# Questions at the binding site of an EnvC family protein

A single tryptophan sits among the strands of this site, between an aspartate and a leucine and close to two phenylalanines. The target is a murein hydrolase activator EnvC family protein from Methylophaga, possibly just one domain of it, and the binder is a 63-residue minibinder with three helices.

Target sequence: MKPNTPFSRLTGKLDWPVSGKILARYGSSRNLGKLKWQGIVIASPTGNDVKATAAGTVVFADWLRGFGLLIIIDHGDKYMTLYGNNESLLRDVGEYVKAGDVIAQSGEQGIRGLSGLYFEIRHRGSPTNPLKWLGKQG

Starting binder: MRRRRRFEFTPEEYELIREANAKGPAFSPEERERLREALENGDAEAFYEFLLELLKRKLKRQQ

Computed backbone of the complex, before any changes:
């Protein structure tokens, strides 16, 4: 199933997966300068609803070391969004979701040392800065 | 020798994903580690190829 709106047309307009402060920014240093963030960390209370930022198909929904409980949504046009460090996942592989659908509940155990939602956008498999895509927080 | 892999699913591959729609067996620890490495290393071609391989296995188990 393909979304009706191409993901590339949503730059600057994506829904936020949770509302909150940015605890870590794409490209900033982490782990005492040894690594860089490939996404962002958004502060979120444990158990808060995590929402799909755009329509797409769930292609992964399981635990991964370094990501925690992770859901990945494929949006077509070589775009994916990744939602990590969740407490629970509410969707399974093969499910189609719309922008704003609840897909997970956020957790607080940060394998990456921060209590919040880990969020990535990938284009052609490479991480890109989510803040260039996300719209205004409501 | 590996041929160039696309960074998105084809219509046929979306159908495969949709057919795996039921909860199946979880990926094994080894399968998850291969996926994790592909994501961490930025090897998108390996991620797409391996994910499709795992989904095909999942569908075979559902038959």
């Amino acid at each position: 199933m393909k979304p009706n709106t191409p993901f590339s047309r949503l730059t600057g307009k994506l829904d936020w997966p949770v509302s909150g402060k940015i605890l870590a920014r794409y490209g900033s240093s982490r782990n005492l300068g040894k690594l860089k963030w490939q996404g962002i960390v958004i502060a979120s209370p444990t158990g808060n609803d995590v929402k799909a930022t755009a329509a797409g198909t769930v292609v992964f929904a399981d635990w991964l070391r370094g990501f925690g409980l992770l859901i990945i949504i494929d949006h077509g046009d070589k775009y994916m969004t990744l939602y990590g460090n969740n407490e629970s996942l509410l969707r399974d592989v093969g499910e189609y979701v719309k922008a704003g659908d609840v897909i997970a509940q956020s957790g607080e155990q940060g394998i990456r040392g921060l209590s919040g939602l880990y969020f990535e956008i990938r284009h052609r498999g490479s991480p890109t800065n989510p803040l260039k895509w996300l719209g205004k927080q409501g | 020798m590996r041929r160039r892999r696309r960074f998105e699913f084809t219509p046929e591959e979306y159908e495969l994903i949709r057919e795996a729609n039921a909860k199946g067996p979880a990926f094994s620890p080894e399968e998850r580690e291969r996926l994790r490495e592909a994501l961490e290393n930025g090897d998108a071609e390996a991620f797409y190829e391996f994910l499709l391989e795992l989904l095909k296995r999942k569908l075979k188990r559902q038959q």

All structures and binding outcomes here are computer predictions, not measurements. Each mutant is built from the best design so far and compared with it.

## Helix 2 and its neighbors

What happens when the binder takes I17L and R36L? Computed binding goes up, and both swaps are kept. The binder's Ile17 only grazed the target, whereas Leu17 rests on the target's Val93. The binder's Arg36 lay near the target's like-charged Arg65. Leucine probably relieves that repulsion while still touching the target's Arg65 and Phe67, and it adds Leu64.

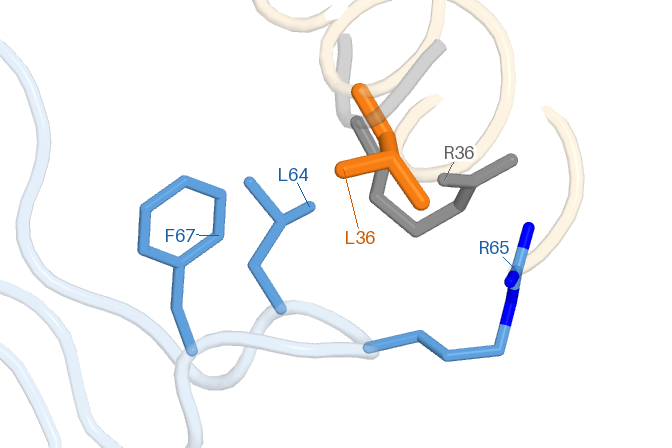
R36L beside Leu64, Arg65 and Phe67, with the old side chain gray, the new one orange and target residues blue. Throughout, dashed lines are the polar contacts of just the one model drawn; the text follows the consensus of the predictions, so the two can differ.

What about L17N and L36Y at the same positions? The pair is predicted to be harmful and is dropped. Both new side chains keep their predecessors' target partners, so the contacts explain little. Polar asparagine may be a poor match for the target's Val93.

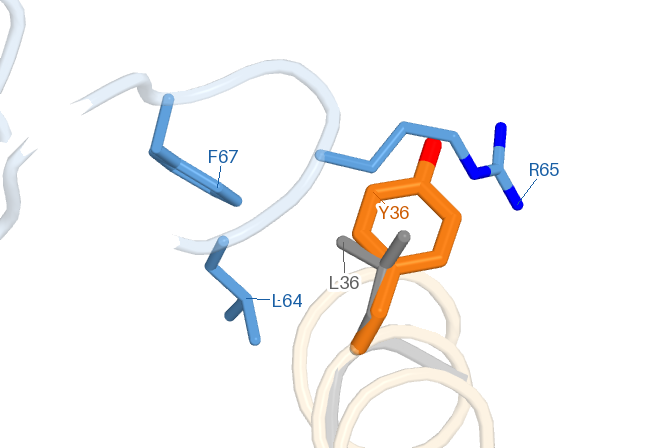
L36Y with the target's Leu64, Arg65 and Phe67.

How does a mutant with R32M and L51W fare? Computed binding goes down, so neither swap stays. The binder's Met32 touches the target's Phe60, Asp62 and Leu64, but cannot form the salt bridge that arginine made with Asp62. Its Trp51 meets the target's Val59 as leucine did, and the binder shifts position.

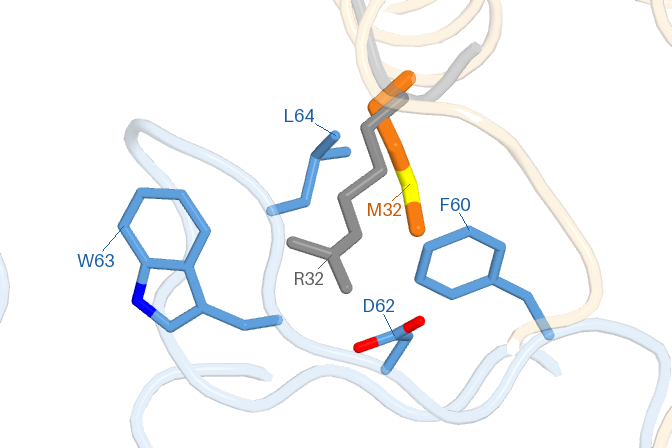
R32M among the target's Phe60, Asp62, Trp63 and Leu64.

What do N21G and G42N do together? They are expected to help, and both carry forward. The binder's Gly21 gives up asparagine's packing on the target's Asp92 and Val93, along with a hydrogen bond to the Val93 backbone. Its Asn42 reaches the target's Ser126, where glycine made only glancing contacts nearby. Either swap could account for the gain.

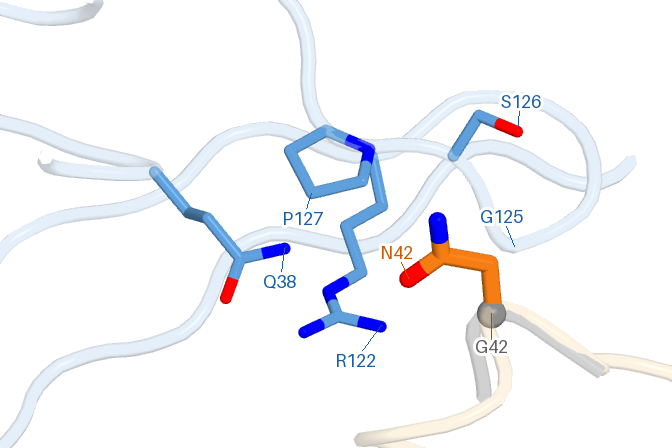
G42N near the target's Gln38, Arg122, Ser126 and Pro127.

## The N-terminal loop and the central strands

Where do F9H and L35M lead? Computed binding falls sharply, and the mutant is set aside. The binder's Phe9 lay against the target's Val59 and Asp74, but the more polar histidine finds no steady partner, and the binder moves. Its Met35 keeps leucine's contact with the target's Phe60, making the lost phenylalanine the likelier cause.

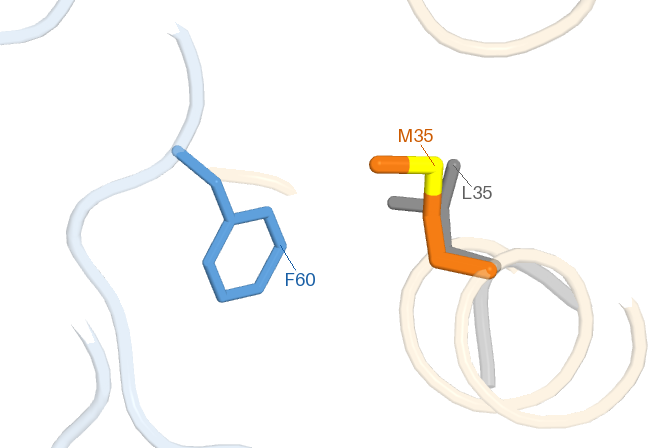
L35M next to the target's Phe60.

What comes of R6D with Y48F? This pair is predicted to be helpful and joins the best design so far. The binder's Arg6 hardly reached the target's Lys78, while oppositely charged Asp6 forms salt bridges with both Lys78 and Arg124. Its Phe48 loses tyrosine's hydrogen bond to the target's Asp74, but keeps Met80 and gains Val59, both good partners for a nonpolar ring.

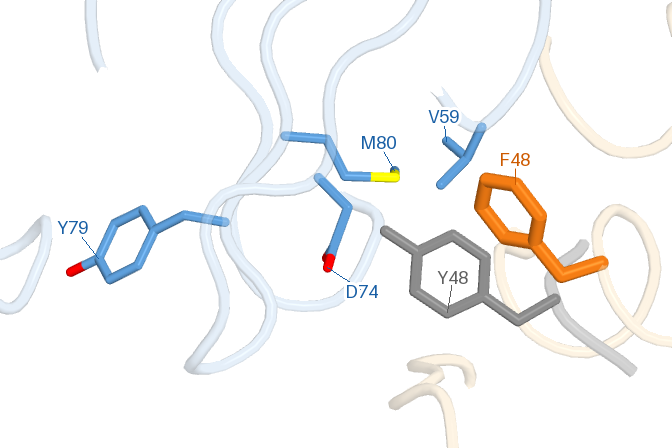
Y48F with the target's Val59, Asp74, Tyr79 and Met80.

What if R5Y, R32E and F47M arrive together? They are expected to hurt badly and are discarded, with no reliable bound arrangement emerging. The binder's Arg5 was peripheral, but its Arg32 paired with the target's Asp62, which glutamate would probably repel. Its Phe47 had covered the target's Phe60 and Ile72, a fit methionine may not reproduce.

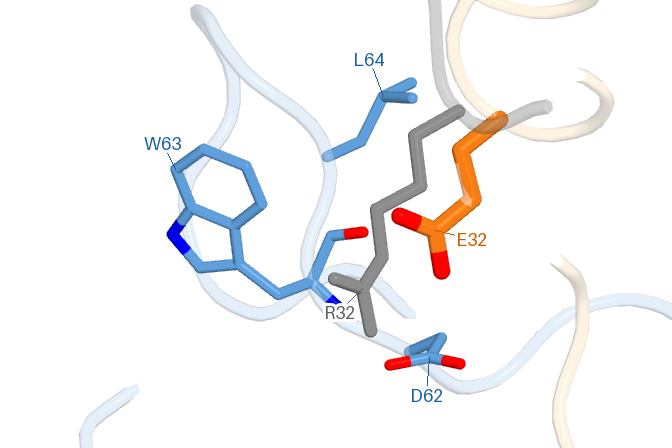
R32E by the target's Asp62, Trp63 and Leu64.

How do the aromatic swaps F9Y, Y14F and L36W turn out? Computed binding drops steeply, and none is kept. The complex is too uncertain for new contacts to be read. Y14F removes the hydroxyl that bonded to the target's Asp74, F9Y adds one near the target's Val59, and L36W may crowd the target's Arg65 and Phe67.

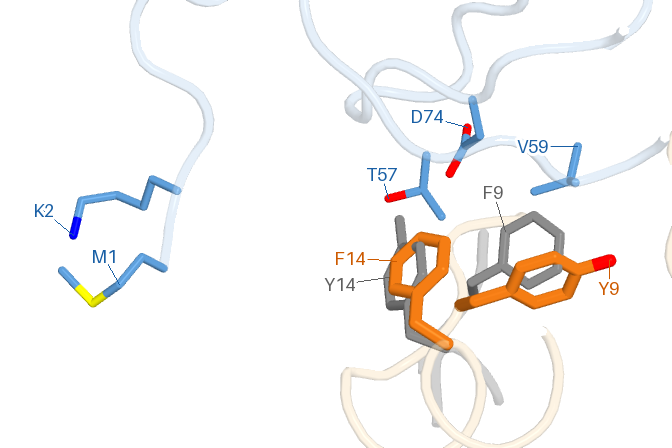
Y14F and F9Y with target residues including Thr57, Val59 and Asp74.

## Helix 1 and the surrounding contacts

What is the effect of G21L and F27Y? The pair is predicted to be very harmful and is dropped, with no dependable placement for the binder. Its Gly21 had skimmed the target's Asp92 and Val93, and its Phe27 lay on the target's Asp62. Both swaps add bulk at the interface.

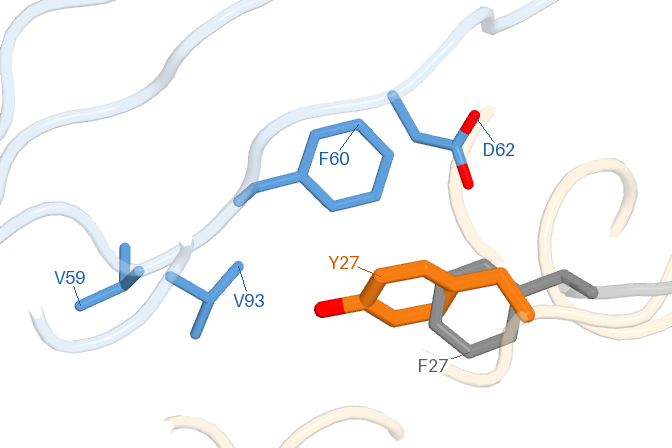
F27Y near the target's Val59, Phe60, Asp62 and Val93.

And when G21L comes with R4Q? Computed binding again plunges, the placement is again uncertain, and the mutant goes no further. The binder's Arg4 had no steady target contact, so suspicion falls on the shared Leu21. Its branched, nonpolar side chain may fit poorly where asparagine once bonded to the target's backbone.

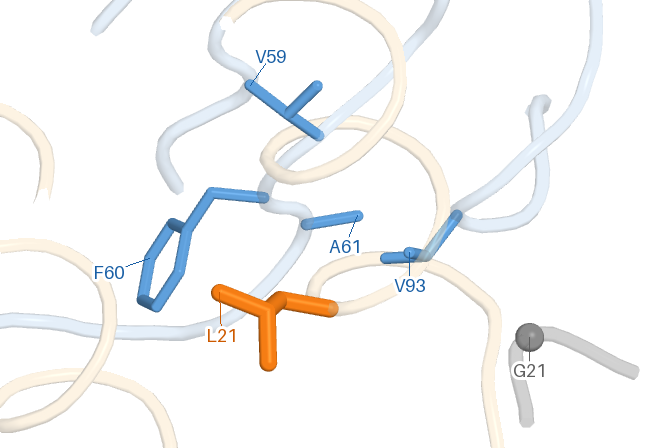
G21L laid onto the earlier design's pose, beside the target's Val59, Phe60, Ala61 and Val93.

What follows from L17A and L35F? They are expected to hurt a great deal, and neither stays. The binder's Ala17 is too short to keep leucine's packing on the target's Val59 and Val93. Its Phe35 presses on the target's Phe60, Leu64 and Ile72, which leucine scarcely reached, yet the binder's Asp6 loses its salt bridge to the target's Arg124.

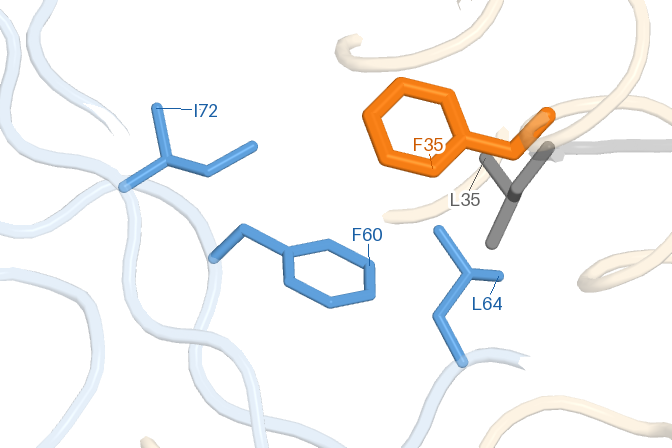
L35F against the target's Phe60, Leu64 and Ile72.

What do G21A and R32N bring? Computed binding goes far down, so both are left behind. The binder's Ala21 sits more firmly on the target's Asp92 and Val93 than glycine did. Its Asn32 hydrogen-bonds to the backbone of the target's Trp63 and Arg65, but lacks the charge to bridge to Asp62, which may be part of the cost.

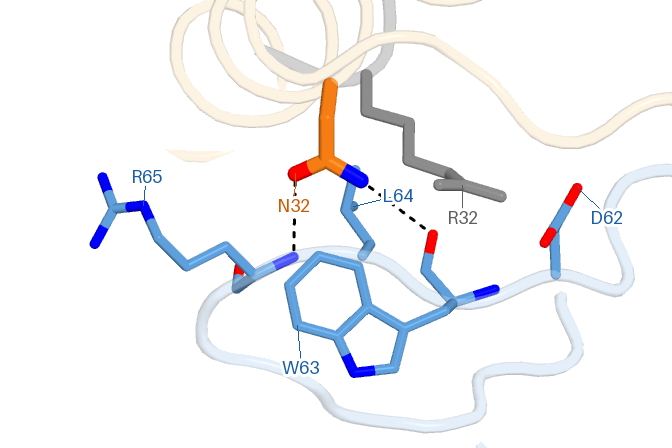
R32N with the target's Asp62, Trp63, Leu64 and Arg65.

How about R32Y with F47D? This mutant is predicted to be severely harmful and is not kept, and no trustworthy complex emerges. Tyrosine cannot replace the binder's salt bridge to the target's Asp62. Aspartate would put a charge against the target's hydrophobic Phe60 and Ile72, which is probably costly.

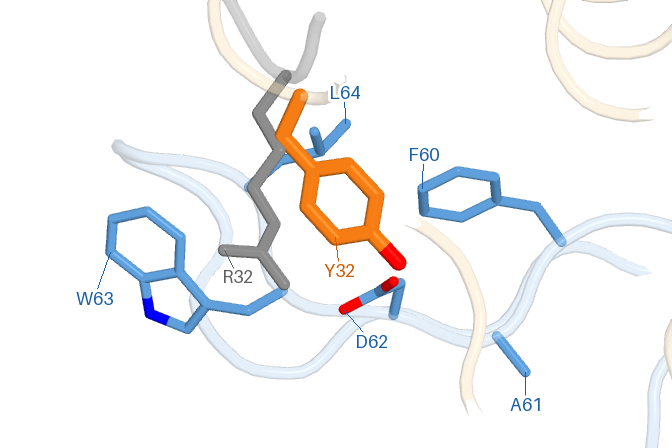
R32Y laid onto the earlier design's pose, near the target's Phe60, Asp62, Trp63 and Leu64.

## The interface rim and helix 3

What happens with A26R, L36A and D43N? Computed binding rises, and all three enter the best design so far. Binder positions 26 and 43 have no steady target contact before or after. The binder's Ala36 gives up the target's Phe67, keeps Arg65 and picks up Leu64, which the binder's Leu35 now packs against too. A smaller side chain may let helix 2 settle better, though no swap is tested alone.

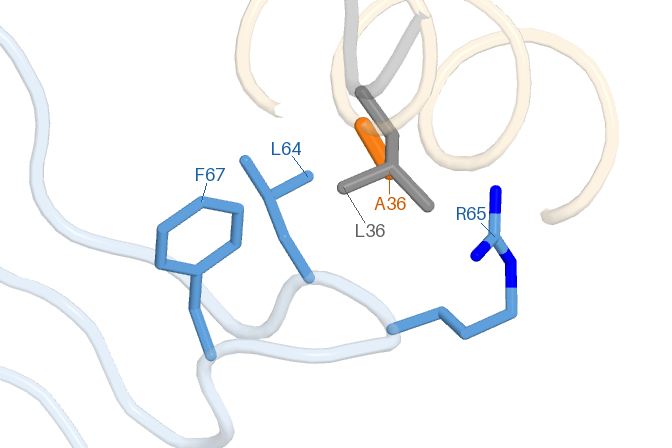
L36A beside the target's Leu64, Arg65 and Phe67.

How does D6F fare alongside G21A? The pair is expected to hurt heavily and is discarded. The binder's Phe6 only brushes the target's Lys78, losing aspartate's salt bridge there and its contact with Arg124. Its Ala21 again leans on the target's Val93 and may share the blame.

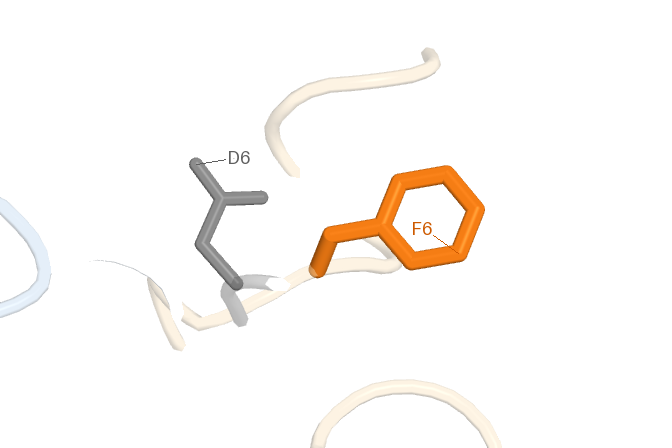
D6F, with the old binder laid onto the new pose and no target residue close enough to draw.

What do N41A and R61E change? They are predicted to be harmless, but bring no clear gain and are not adopted. Neither binder position touches the target steadily before or after, which probably explains why even a charge reversal is tolerated.

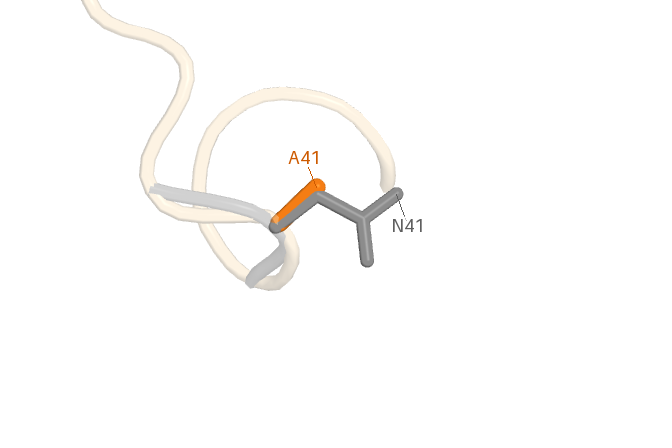
N41A, with no target residue close enough to draw.

And R5K, P25V and L51A? Computed binding holds about level, and the best design so far stands. Binder positions 5 and 25 remain marginal, while Ala51 loses leucine's contact with the target's Phe60. The binder's Phe27 now meets Phe60, and its Arg26 takes over the Asp62 salt bridge from Arg32, perhaps compensating.

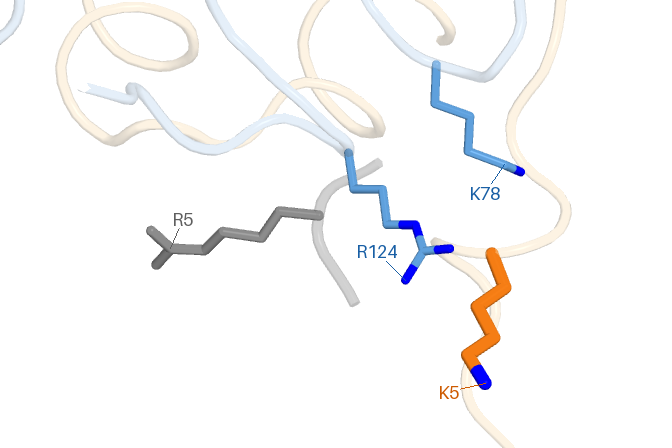
R5K near the target's Lys78 and Arg124, with the old binder laid onto the new pose.

What results from F48T with L51W? Computed binding goes down sharply, and both swaps are dropped. The binder's small, polar Thr48 loses phenylalanine's hold on the target's Val59 and Met80. Its Trp51 takes up those partners in place of leucine's Phe60, apparently without making up the loss.

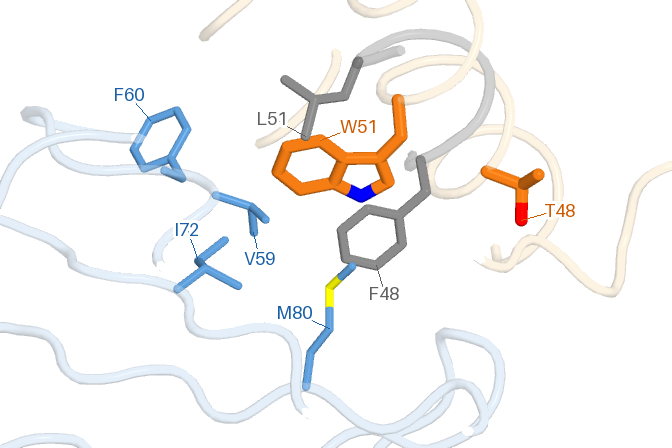
L51W and F48T by the target's Val59, Phe60, Ile72 and Met80, with the old binder laid onto the new pose.

## The whole interface

The best design overall carries R6D, I17L, N21G, A26R, R36A, G42N, D43N and Y48F. Its modelled interface is confident, and it is predicted to bind far better than the start.

Final binder: MRRRRDFEFTPEEYELLREAGAKGPRFSPEERERLAEALENNNAEAFFEFLLELLKRKLKRQQ

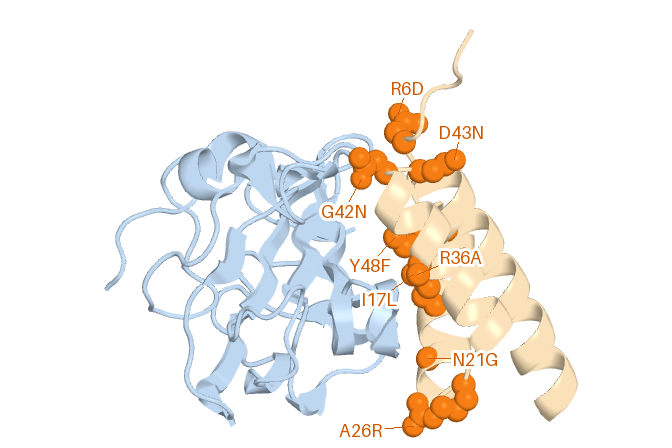
The final complex, with the target pale blue, the binder pale orange and side chains that differ from the start as orange spheres.

So what does this target want? The predictions favor a hydrophobic center: the binder's Phe9 and Phe48 on the target's Val59 and Met80, Leu17 on Val59 and Val93, Phe47 on Phe60 and Ile72, and Leu39 on Phe67 and Leu82.

Around that center, they favor matched polar partners: an acid at binder position 6 for the target's Lys78, arginine at 32 for Asp62, and tyrosine at 14 for Asp74. The binder's Glu33 and Glu40 pair with the target's Arg65, and its Asn42 hydrogen-bonds to the target's Gln38 and Arg122.

Because the swaps came in groups, single-position preferences remain inferences. The predictions lean toward glycine at binder position 21 and a small, uncharged residue at 36. They disfavor polar replacements in the hydrophobic center, aromatic rings at 36, tryptophan at 51, and like charges facing the target's Asp62 or Arg65.